A tryptophan in a loop of the target, close to a run of phenylalanines and an arginine, marks one end of the site considered here. Lysines and another arginine lie at the other end, with an oily strip between them. The target is a SnoaL-like domain protein, and the binder is a minibinder of 88 residues. Structures and binding outcomes alike were computed, not measured, so experiments might disagree.

Target sequence: MMVKEAENLENQENLELFCNEWLNAWTGNKPKNLIDFYADDTYYRDPANSEGINGCEHLLNYFEKLLKRNPNWKWELIELFPTEKGFNFKWKSTIPIGTEQIIEYGMDIVELEPSNKRKIKRNEVYFDRTQFFSTLKKKM

Starting binder: NDDDRYRYRVRLRREHDPDDDDDYAVVTIVRSPRDGSGRPAELTFSVWLDAKTESALKSASGGRFDSEADYSKADALAILELAGEAAL

Backbone model:
């Protein structure tokens, strides 16, 4: 019992540390740093790529374009839920747009490579784009 | 009526990124009080142009791209939504 609880706390802390390192790579125009968190045969999707992107080569191309246009978005870990294959987590995004700033929340599914827990095998991003647009419209 | 109180100006600029050899748009929407009271609100998007995005922006802007013009609130918000969707 005590060993199990200590292992769970250490696992939680290790996953949060990894997640924070990974989220820091999403800010700035550093796509090669970001892609280093992903396995060669990774799967990625977000609302803009709902059909998914397969493989780190294609994903790097996407990150290069995304981060060049969005270098100043900030990402914060709010809450992390360990899973058998990795973790799910809630994030807060701070999005500067012109003279305005938008705060949005969302969640990711993250599965880690079994042979290397420092590499993401599957990453799926989910957030409510309708709320984002509603917030933008209220500023006008 | 917000069109009586505010001017909605939209600038759509095509830019070329030599490193990626691709075009992108800088879309700027400014709401300004007509009576000069208070501050303008500005939203700016930098979005890559694929055929779908370019066609949508041209349609919402009345067939022109690259342009700067005044719009009704409704038309400016339509452009805002297209630019925001392309940015996400």
């Amino acid at each position: 019992m005590m060993v199990k609880e200590a292992e769970n706390l250490e696992n939680q802390e290790n996953l949060e540390l990894f997640c924070n390192e990974w989220l820091n790579a999403w800010t700035g125009n550093k796509p090669k740093n970001l892609i280093d968190f992903y396995a060669d045969d990774t799967y990625y999707r977000d609302p803009a790529n709902s059909e998914g992107i397969n493989g780190c080569e294609h994903l790097l191309n996407y990150f290069e374009k995304l981060l060049k246009r969005n270098p100043n978005w900030k990402w914060e870990l709010i809450e992390l839920f360990p899973t058998e294959k990795g973790f799910n987590f809630k994030w807060k995004s701070t999005i500067p747009i012109g003279t305005e700033q938008i705060i949005e929340y969302g969640m990711d599914i993250v599965e880690l490579e079994p042979s290397n827990k420092r590499k993401i095998k599957r990453n799926e991003v989910y957030f409510d784009r309708t709320q984002f647009f509603s917030t933008l419209k209220k500023k006008m | 009526n917000d069109d009586d109180r505010y001017r909605y100006r939209v600038r759509l600029r095509r830019e070329h990124d030599p490193d990626d050899d691709d075009d992108y748009a800088v879309v700027t929407i400014v709401r300004s009080p007509r009576d000069g009271s208070g501050r303008p609100a500005e939203l700016t998007f930098s979005v890559w142009l694929d055929a779908k995005t370019e066609s949508a922006l041209k349609s919402a802007s009345g067939g022109r791209f690259d342009s700067e013009a005044d719009y009704s609130k409704a038309d400016a918000l339509a452009i805002l939504e297209l630019a925001g969707e392309a940015a996400l």

In the starting design, the binder's Asp17, Asp19, Asp20 and Asp22 formed salt bridges among the target's Lys65, Lys68 and Arg69, where the binder's Trp48 also packed. Binder Leu43 and Phe45 covered the central strip around target Ile97 and Leu136. Binder Leu88 reached target Trp73, Arg129, Phe132 and Phe133. This design was the first baseline; each candidate changed the baseline of its moment.

The first candidate was Leu77Lys/Ala87Val. On the binder's second helix, Leu77 packed against target Lys137 and Met140, while Ala87 only grazed target Asn70. The predicted verdict on Leu77Lys/Ala87Val was reduced binding, and the baseline stood. Lys77 kept Met140 but lost Lys137, perhaps because like charges repel. Val87 gained packing on target Phe132 and a backbone hydrogen bond to Arg129, so the fault may not have been its own.

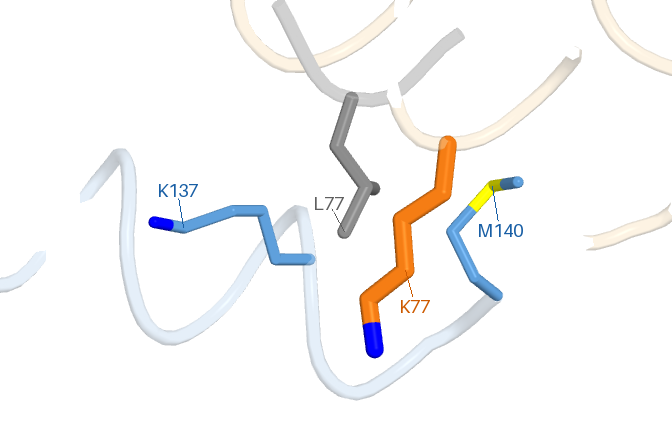
Leu77Lys on the binder, near target Lys137 and Met140. The close-ups each come from a single predicted structure, whose polar contacts are dashed; some don't hold up in repeat predictions, and the text doesn't count them.

Next came Tyr8Met/Asp20Pro/Tyr24Asp/Phe45Trp. Tyr8 hydrogen-bonded to the backbone of target Met140 and packed on that residue; Asp20 paired with Lys68, Tyr24 lay on Arg69, and Phe45 covered Ile97 and Leu136. For this quartet, binding to the target was predicted to be much lower, and the baseline was kept. The model gave no dependable arrangement, so the new contacts cannot be read, nor the blame divided among the four replacements.

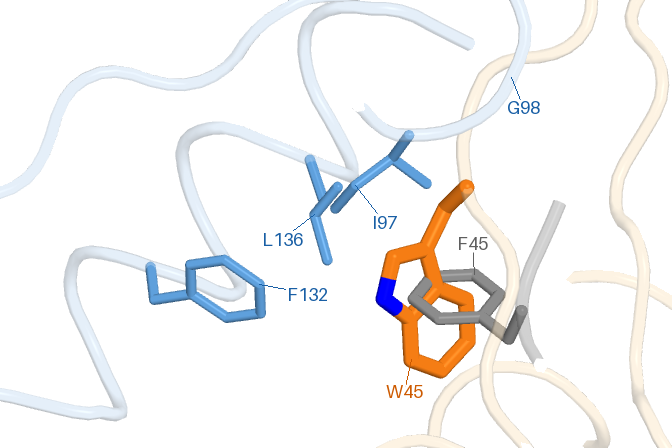
Phe45Trp, laid onto the earlier design's pose, with target Ile97, Gly98, Phe132 and Leu136.

The following candidate carried Arg31Tyr/Ala41Gln/Glu42Lys/Leu88Phe. On the binder's strands, Arg31 packed on target Met140, Ala41 had only glancing contacts, and Glu42 packed on Thr99 while its backbone hydrogen-bonded there. Leu88, at the chain's end, packed on Trp73, Arg129, Phe132 and Phe133. The interaction between the target and this variant was predicted to suffer, so the baseline stayed. Tyr31 gained a hydrogen bond to Glu100, and Gln41 one to Thr99. Lys42 kept only its backbone bonds, and Phe88 exchanged Phe133 for Ile95 and Phe127. Binder Trp48 lost its hydrogen bond to the Lys65 backbone, which may have outweighed the local gains.

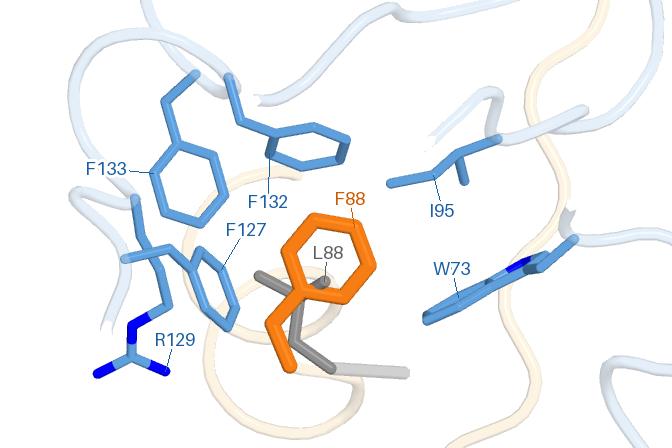
Leu88Phe beside target Trp73, Ile95, Phe127, Arg129, Phe132 and Phe133.

Asp22Glu/Leu88Gly altered both ends of the site: Asp22 formed a salt bridge with target Lys65, and Leu88 filled the aromatic end. The predicted verdict on Asp22Glu/Leu88Gly was greatly reduced binding, leaving the baseline in place. No reliable pose emerged. Glu22 preserved the negative charge, whereas Gly88 had no side chain to set against the aromatic residues, so the glycine is the likelier culprit, though this was not isolated.

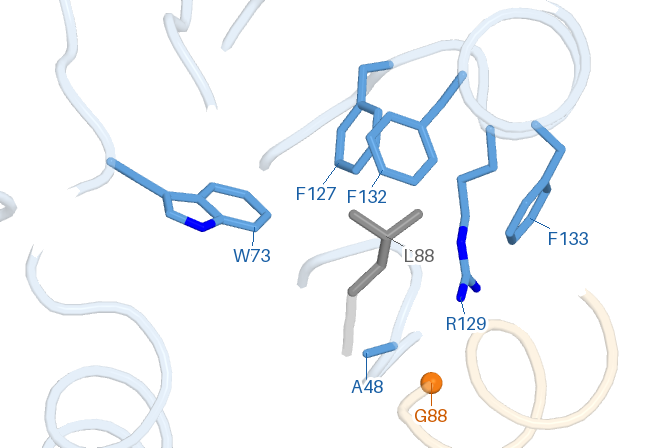
Leu88Gly, laid onto the earlier design's pose, near target Ala48, Trp73, Phe127, Arg129, Phe132 and Phe133.

Leu43Phe/Thr44Ser/Phe45Tyr/Glu81Leu then reworked the central strand and one helix position. Leu43 packed on target Ile97, Glu100, Leu136 and Met140; Thr44 scarcely met Ile97 and Gly98; Phe45 covered Ile97 and Leu136; and Glu81 paired with Lys137 while packing on Phe133. For this variant, predicted binding to the target was lower, and the baseline remained. Phe43 added Lys139 to its contacts, Ser44 changed little, Tyr45 swapped Leu136 for Phe132, and Leu81 kept only Phe133. The contacts do not single out a cause.

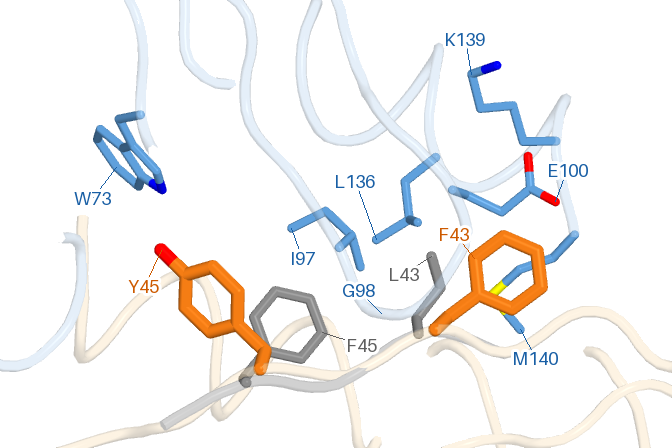
Leu43Phe and Phe45Tyr with target Trp73, Ile97, Gly98, Glu100, Leu136, Lys139 and Met140.

In Ser46Arg/Glu81Arg, both replacements introduced positive charge. Ser46 had hydrogen-bonded to target Arg69, and Glu81 had paired with Lys137 and packed on Phe133. The interaction between the target and the Ser46Arg/Glu81Arg variant was predicted to suffer; the baseline was retained. Arg46 packed on Arg69 without the hydrogen bond, and Arg81 touched Phe133 but lost the salt bridge. Repulsion between like charges probably contributed.

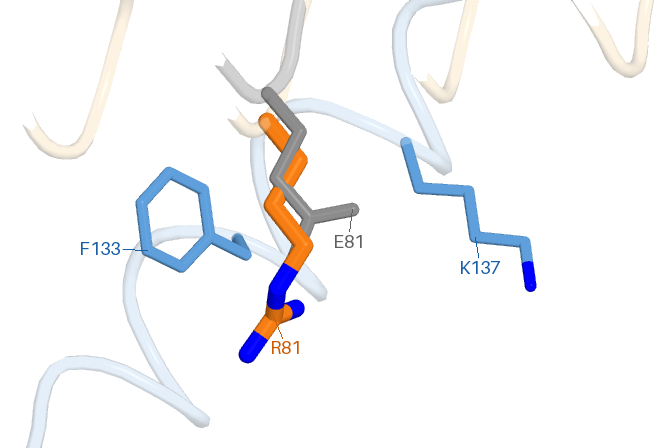
Glu81Arg facing target Phe133 and Lys137.

Phe45Tyr/Leu88Thr placed a hydroxyl group at two oily positions: Phe45 over target Ile97 and Leu136, and Leu88 among Trp73, Arg129, Phe132 and Phe133. The predicted verdict on Phe45Tyr/Leu88Thr was greatly reduced binding, and the baseline held. The pose was too uncertain to read contacts. The added polarity may have suited these surfaces poorly, but the two effects were not separated.

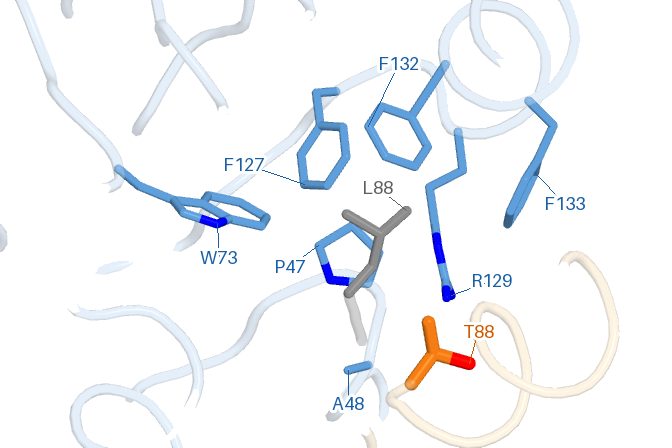
Leu88Thr, laid onto the earlier design's pose, with target Pro47, Ala48, Trp73, Phe127, Arg129, Phe132 and Phe133.

Asp20Phe/Lys73Arg exchanged a loop charge for an aromatic ring and one basic helix residue for another. Asp20 had paired with target Lys68; Lys73 barely reached Met140. For Asp20Phe/Lys73Arg, binding to the target was predicted to be higher, and this candidate became the baseline. Phe20 packed across Glu64, Lys65 and Lys68, while Arg73 hydrogen-bonded to the Lys137 backbone. The broader contact of the ring may have more than repaid the lost salt bridge, although Arg73 could share the credit.

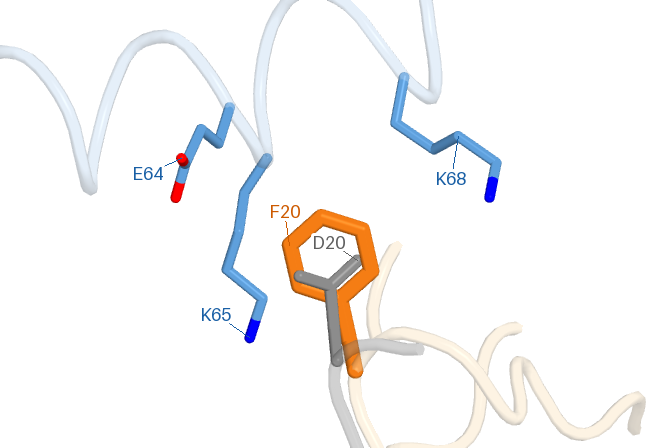
Asp20Phe beside target Glu64, Lys65 and Lys68.

Glu81Asp/Gly84Ala made two small changes on the second helix. Glu81 paired with target Lys137 and packed on Phe133, which Gly84 barely met. The interaction between the target and the Glu81Asp/Gly84Ala variant was predicted to benefit, and the pair was carried forward. Asp81 retained the salt bridge but gave up Phe133, which Ala84 now packed against. The alanine's small oily methyl group plausibly helped there, though the pair was not split.

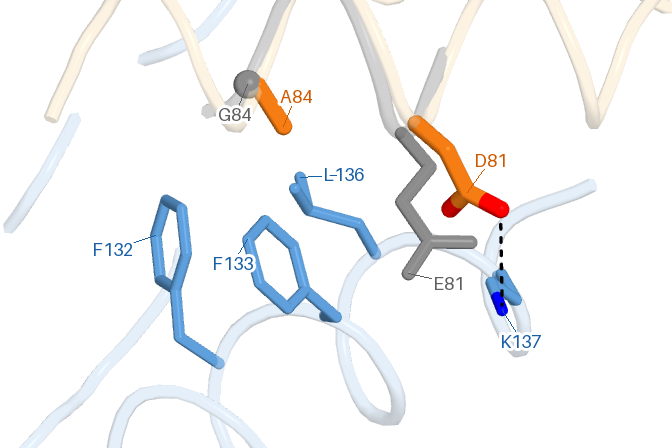
Glu81Asp and Gly84Ala near target Phe132, Phe133, Leu136 and Lys137.

Asn1Ser/Glu15Lys/Glu42Arg/Leu82Val mostly altered residues away from the target: Asn1, Glu15 and Leu82 had no steady contact with it. Glu42 packed on target Thr99 and hydrogen-bonded there through its backbone. The predicted verdict on this quartet was improved binding, making it the new baseline. Yet Arg42 kept the same contacts as Glu42, and the other three still had none. The contacts do not explain the gain.

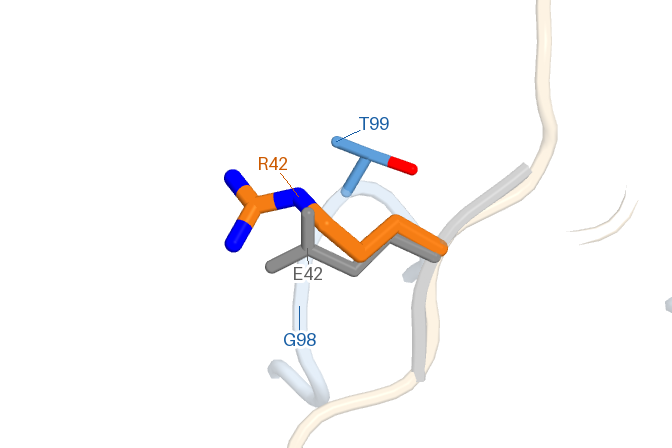
Glu42Arg alongside target Gly98 and Thr99.

Phe20Asp/Asp81Leu restored the original loop residue and removed a helix charge. Phe20 packed on target Glu64, Lys65 and Lys68; Asp81 paired with Lys137. For Phe20Asp/Asp81Leu, predicted binding to the target was steady, and the baseline was not replaced. Asp20 regained its salt bridge with Lys68, while Leu81 packed on Phe133 instead of pairing with Lys137. Gains and losses may have offset one another.

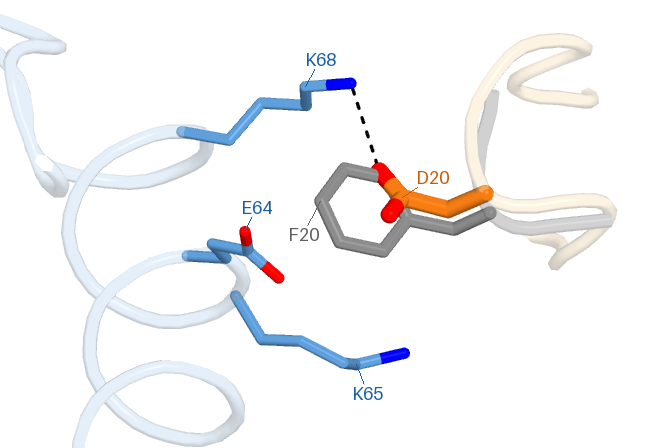
Phe20Asp with target Glu64, Lys65 and Lys68.

Leu80Lys/Ala84Ser made the helix more polar where Leu80 packed on target Leu136 and Lys137, and Ala84 on Phe133. The interaction between the target and this variant was predicted to suffer badly, so the baseline stayed. Lys80 touched Leu136 and Met140 but no longer Lys137, Ser84 still packed on Phe133, and the neighboring Asp81 lost its salt bridge. Another positive charge near Lys137 was a likely burden.

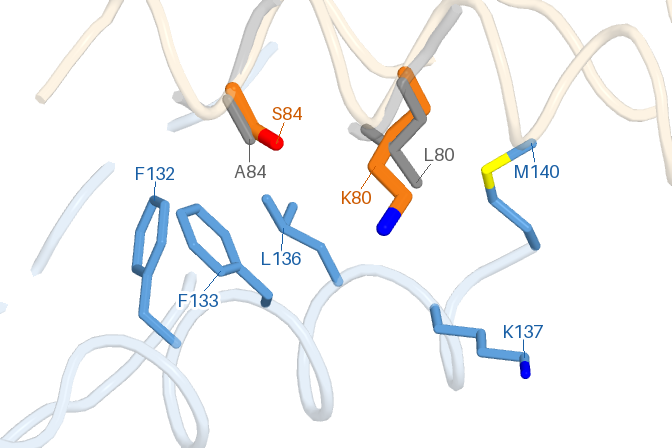
Leu80Lys and Ala84Ser near target Phe132, Phe133, Leu136, Lys137 and Met140.

Tyr24Trp/Arg31Val followed. Tyr24 packed on target Arg69, and Arg31 on Met140. The predicted verdict on Tyr24Trp/Arg31Val was essentially unchanged binding, and the baseline was kept. Trp24 still lay on Arg69 and Val31 on Met140. An aromatic had replaced an aromatic, and Met140 apparently accepted an oily side chain in place of a charged one.

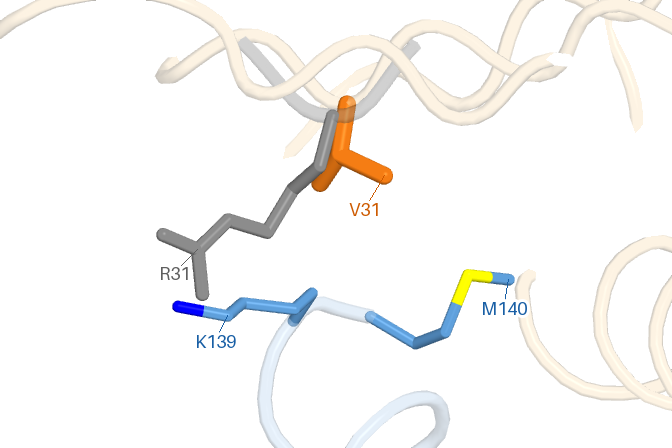
Arg31Val beside target Lys139 and Met140.

In Glu85Phe/Ala87Gly, Glu85 had formed a salt bridge with target Arg129 and packed on Phe133; Ala87 had slight contact with Asn70 and Trp73. For Glu85Phe/Ala87Gly, binding to the target was predicted to be much lower, and the baseline stood. Phe85 packed on both Arg129 and Phe133 but could not replace the charge pairing, a probable cause. Gly87 barely touched Asn70.

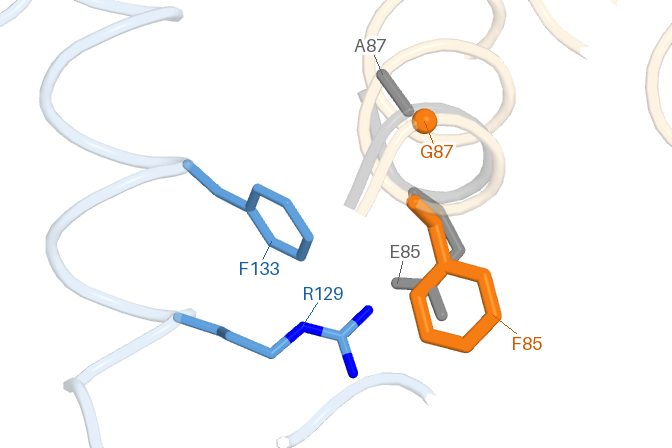
Glu85Phe near target Arg129 and Phe133.

Phe20Asp/Arg73Leu tested the loop aspartate with a different partner. Phe20 packed on target Glu64, Lys65 and Lys68, whereas Arg73 now only grazed Lys137 and Met140. The interaction between the target and the Phe20Asp/Arg73Leu variant was predicted to suffer severely; the baseline remained. No trustworthy pose was available. Since Phe20Asp had been tolerated beside Asp81Leu, suspicion falls on Leu73 or on the combination, but the contacts cannot settle it.

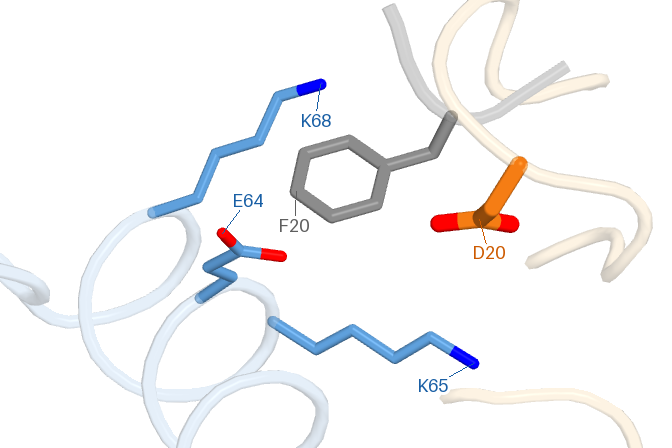
Phe20Asp with target Glu64, Lys65 and Lys68, in the candidate that also carried Arg73Leu.

Thr44Phe/Leu88Phe added two aromatic rings. Thr44 scarcely met target Ile97 and Gly98, and Leu88 by then made only light contacts around Trp73, Arg129 and Phe132. The predicted verdict on Thr44Phe/Leu88Phe was reduced binding, and the baseline stayed. Phe88 packed on Trp73, Ile95, Ile97 and Phe132, but Phe44 gained nothing despite its size. That unrewarded bulk may have been costly.

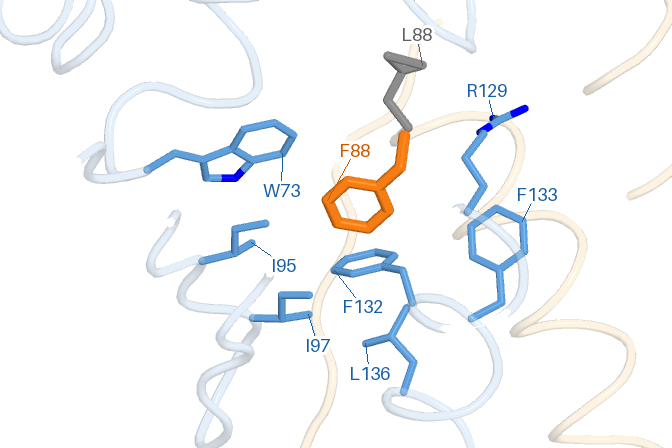
Leu88Phe among target Trp73, Ile95, Ile97, Arg129, Phe132, Phe133 and Leu136.

Asp17Tyr/Phe45Asp/Leu80Met/Ala87Val spanned the whole interface. Asp17 paired with target Lys68 and Arg69, Phe45 covered Ile97 and Leu136, Leu80 packed on Leu136 and Lys137, and Ala87 lightly touched Asn70 and Trp73. For this quartet, predicted binding to the target was far lower, and the baseline held. Tyr17 packed on Lys68, and Val87 on Trp73, but Asp45 and Met80 had no steady contact. A charged residue probably suited the oily strip badly, though four replacements were entangled.

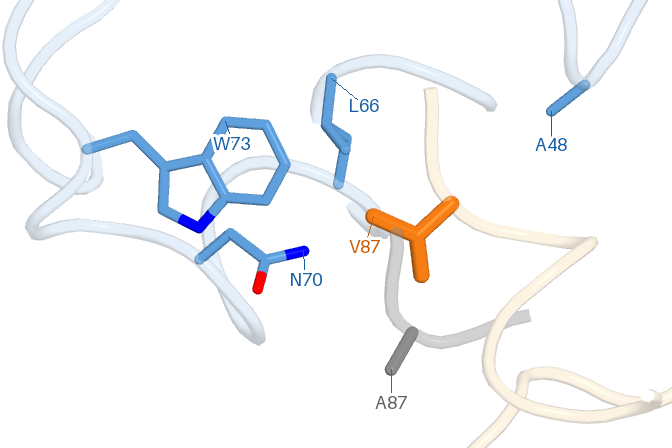
Ala87Val with target Ala48, Leu66, Asn70 and Trp73, the old binder laid onto the new pose.

Trp48Met/Ala84Trp removed one large ring and added another. Trp48 packed on target Lys65, Lys68 and Arg69 and hydrogen-bonded to the Lys65 backbone; Ala84 packed on Phe133. The interaction between the target and this variant was predicted to suffer greatly, leaving the baseline unchanged. Trp84 packed on Ile97, Phe132 and Phe133, but Met48 barely met Lys65 and Arg69. Methionine's inability to replace the tryptophan's contacts was a plausible cause.

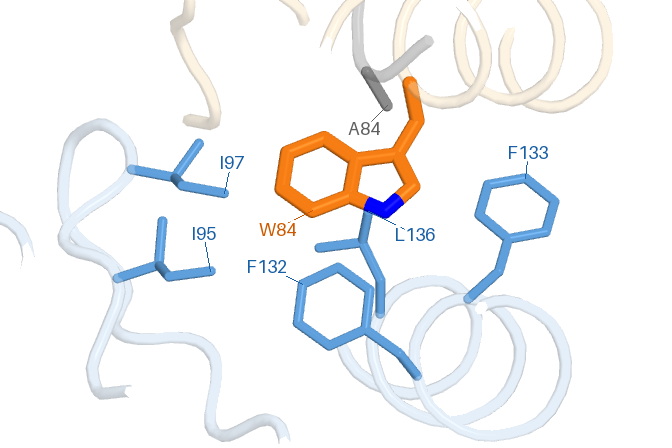
Ala84Trp near target Ile95, Ile97, Phe132, Phe133 and Leu136.

Thr44Val/Leu88Phe revisited the strand and the chain's end. Thr44 had slight contact with target Ile97 and Gly98; Leu88 lightly touched the aromatic end. The predicted verdict on Thr44Val/Leu88Phe was largely unchanged binding, and the baseline was retained. Val44 packed on Gly98, and Phe88 on Trp73, Ile95, Ile97, Phe132 and Leu136. With Phe88 common to both candidates, the comparison with Thr44Phe suggests that valine was the better tolerated at position 44.

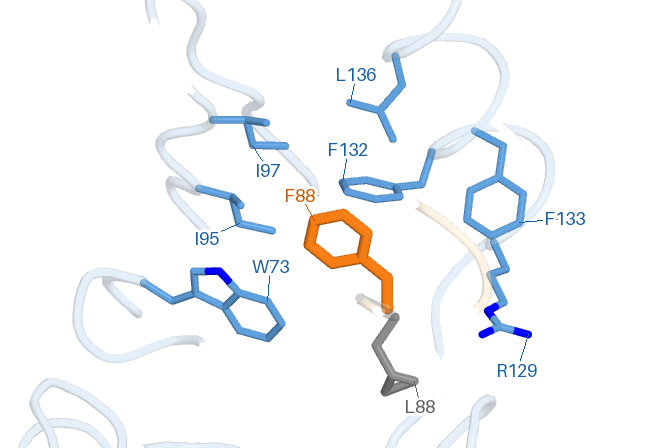
Leu88Phe with target Trp73, Ile95, Ile97, Arg129, Phe132, Phe133 and Leu136, in the candidate that also carried Thr44Val.

The best design overall was therefore the one completed by Asn1Ser/Glu15Lys/Glu42Arg/Leu82Val, which also carried Asp20Phe/Lys73Arg and Glu81Asp/Gly84Ala. Its predicted advantage over the starting design was large.

Final binder: SDDDRYRYRVRLRRKHDPDFDDDYAVVTIVRSPRDGSGRPARLTFSVWLDAKTESALKSASGGRFDSEADYSRADALAILDVAAEAAL

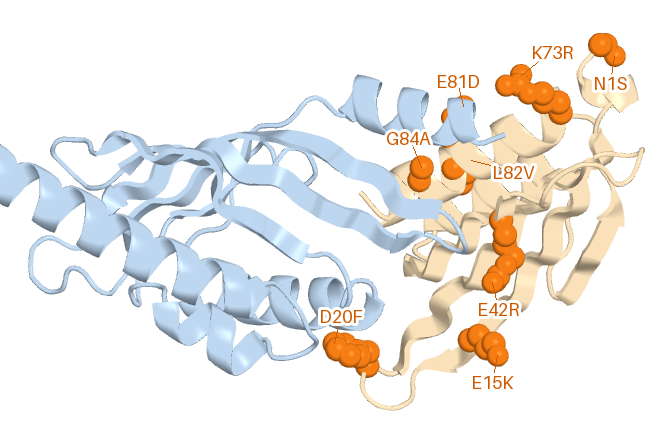
The final complex, with the target in pale blue, the binder in pale orange and the side chains that differ from the start as orange spheres.

For this target, the predictions favored a binder with acidic side chains at 17, 19 and 22 facing target Lys65, Lys68 and Arg69, and an aromatic at 24 over Arg69. Trp48 anchored the same region. Position 20 accepted phenylalanine and, in one pairing, aspartate. In the center, Leu43 and Phe45 met Ile97 and Leu136; every candidate that altered Phe45 was predicted to be weaker, always alongside other replacements.

On the helix, the predictions favored oily residues at 77 and 80, a small alanine at 84 against Phe133, and Glu85 opposite Arg129. Asp81 offered a salt bridge to Lys137, though leucine there was tolerated in one pairing. Added positive charge near Lys137 was best avoided, as were glycine or threonine at 88. Phenylalanine at 88 made more contacts without a demonstrated benefit. These remain cautious lessons, because the replacements were always tested in combination.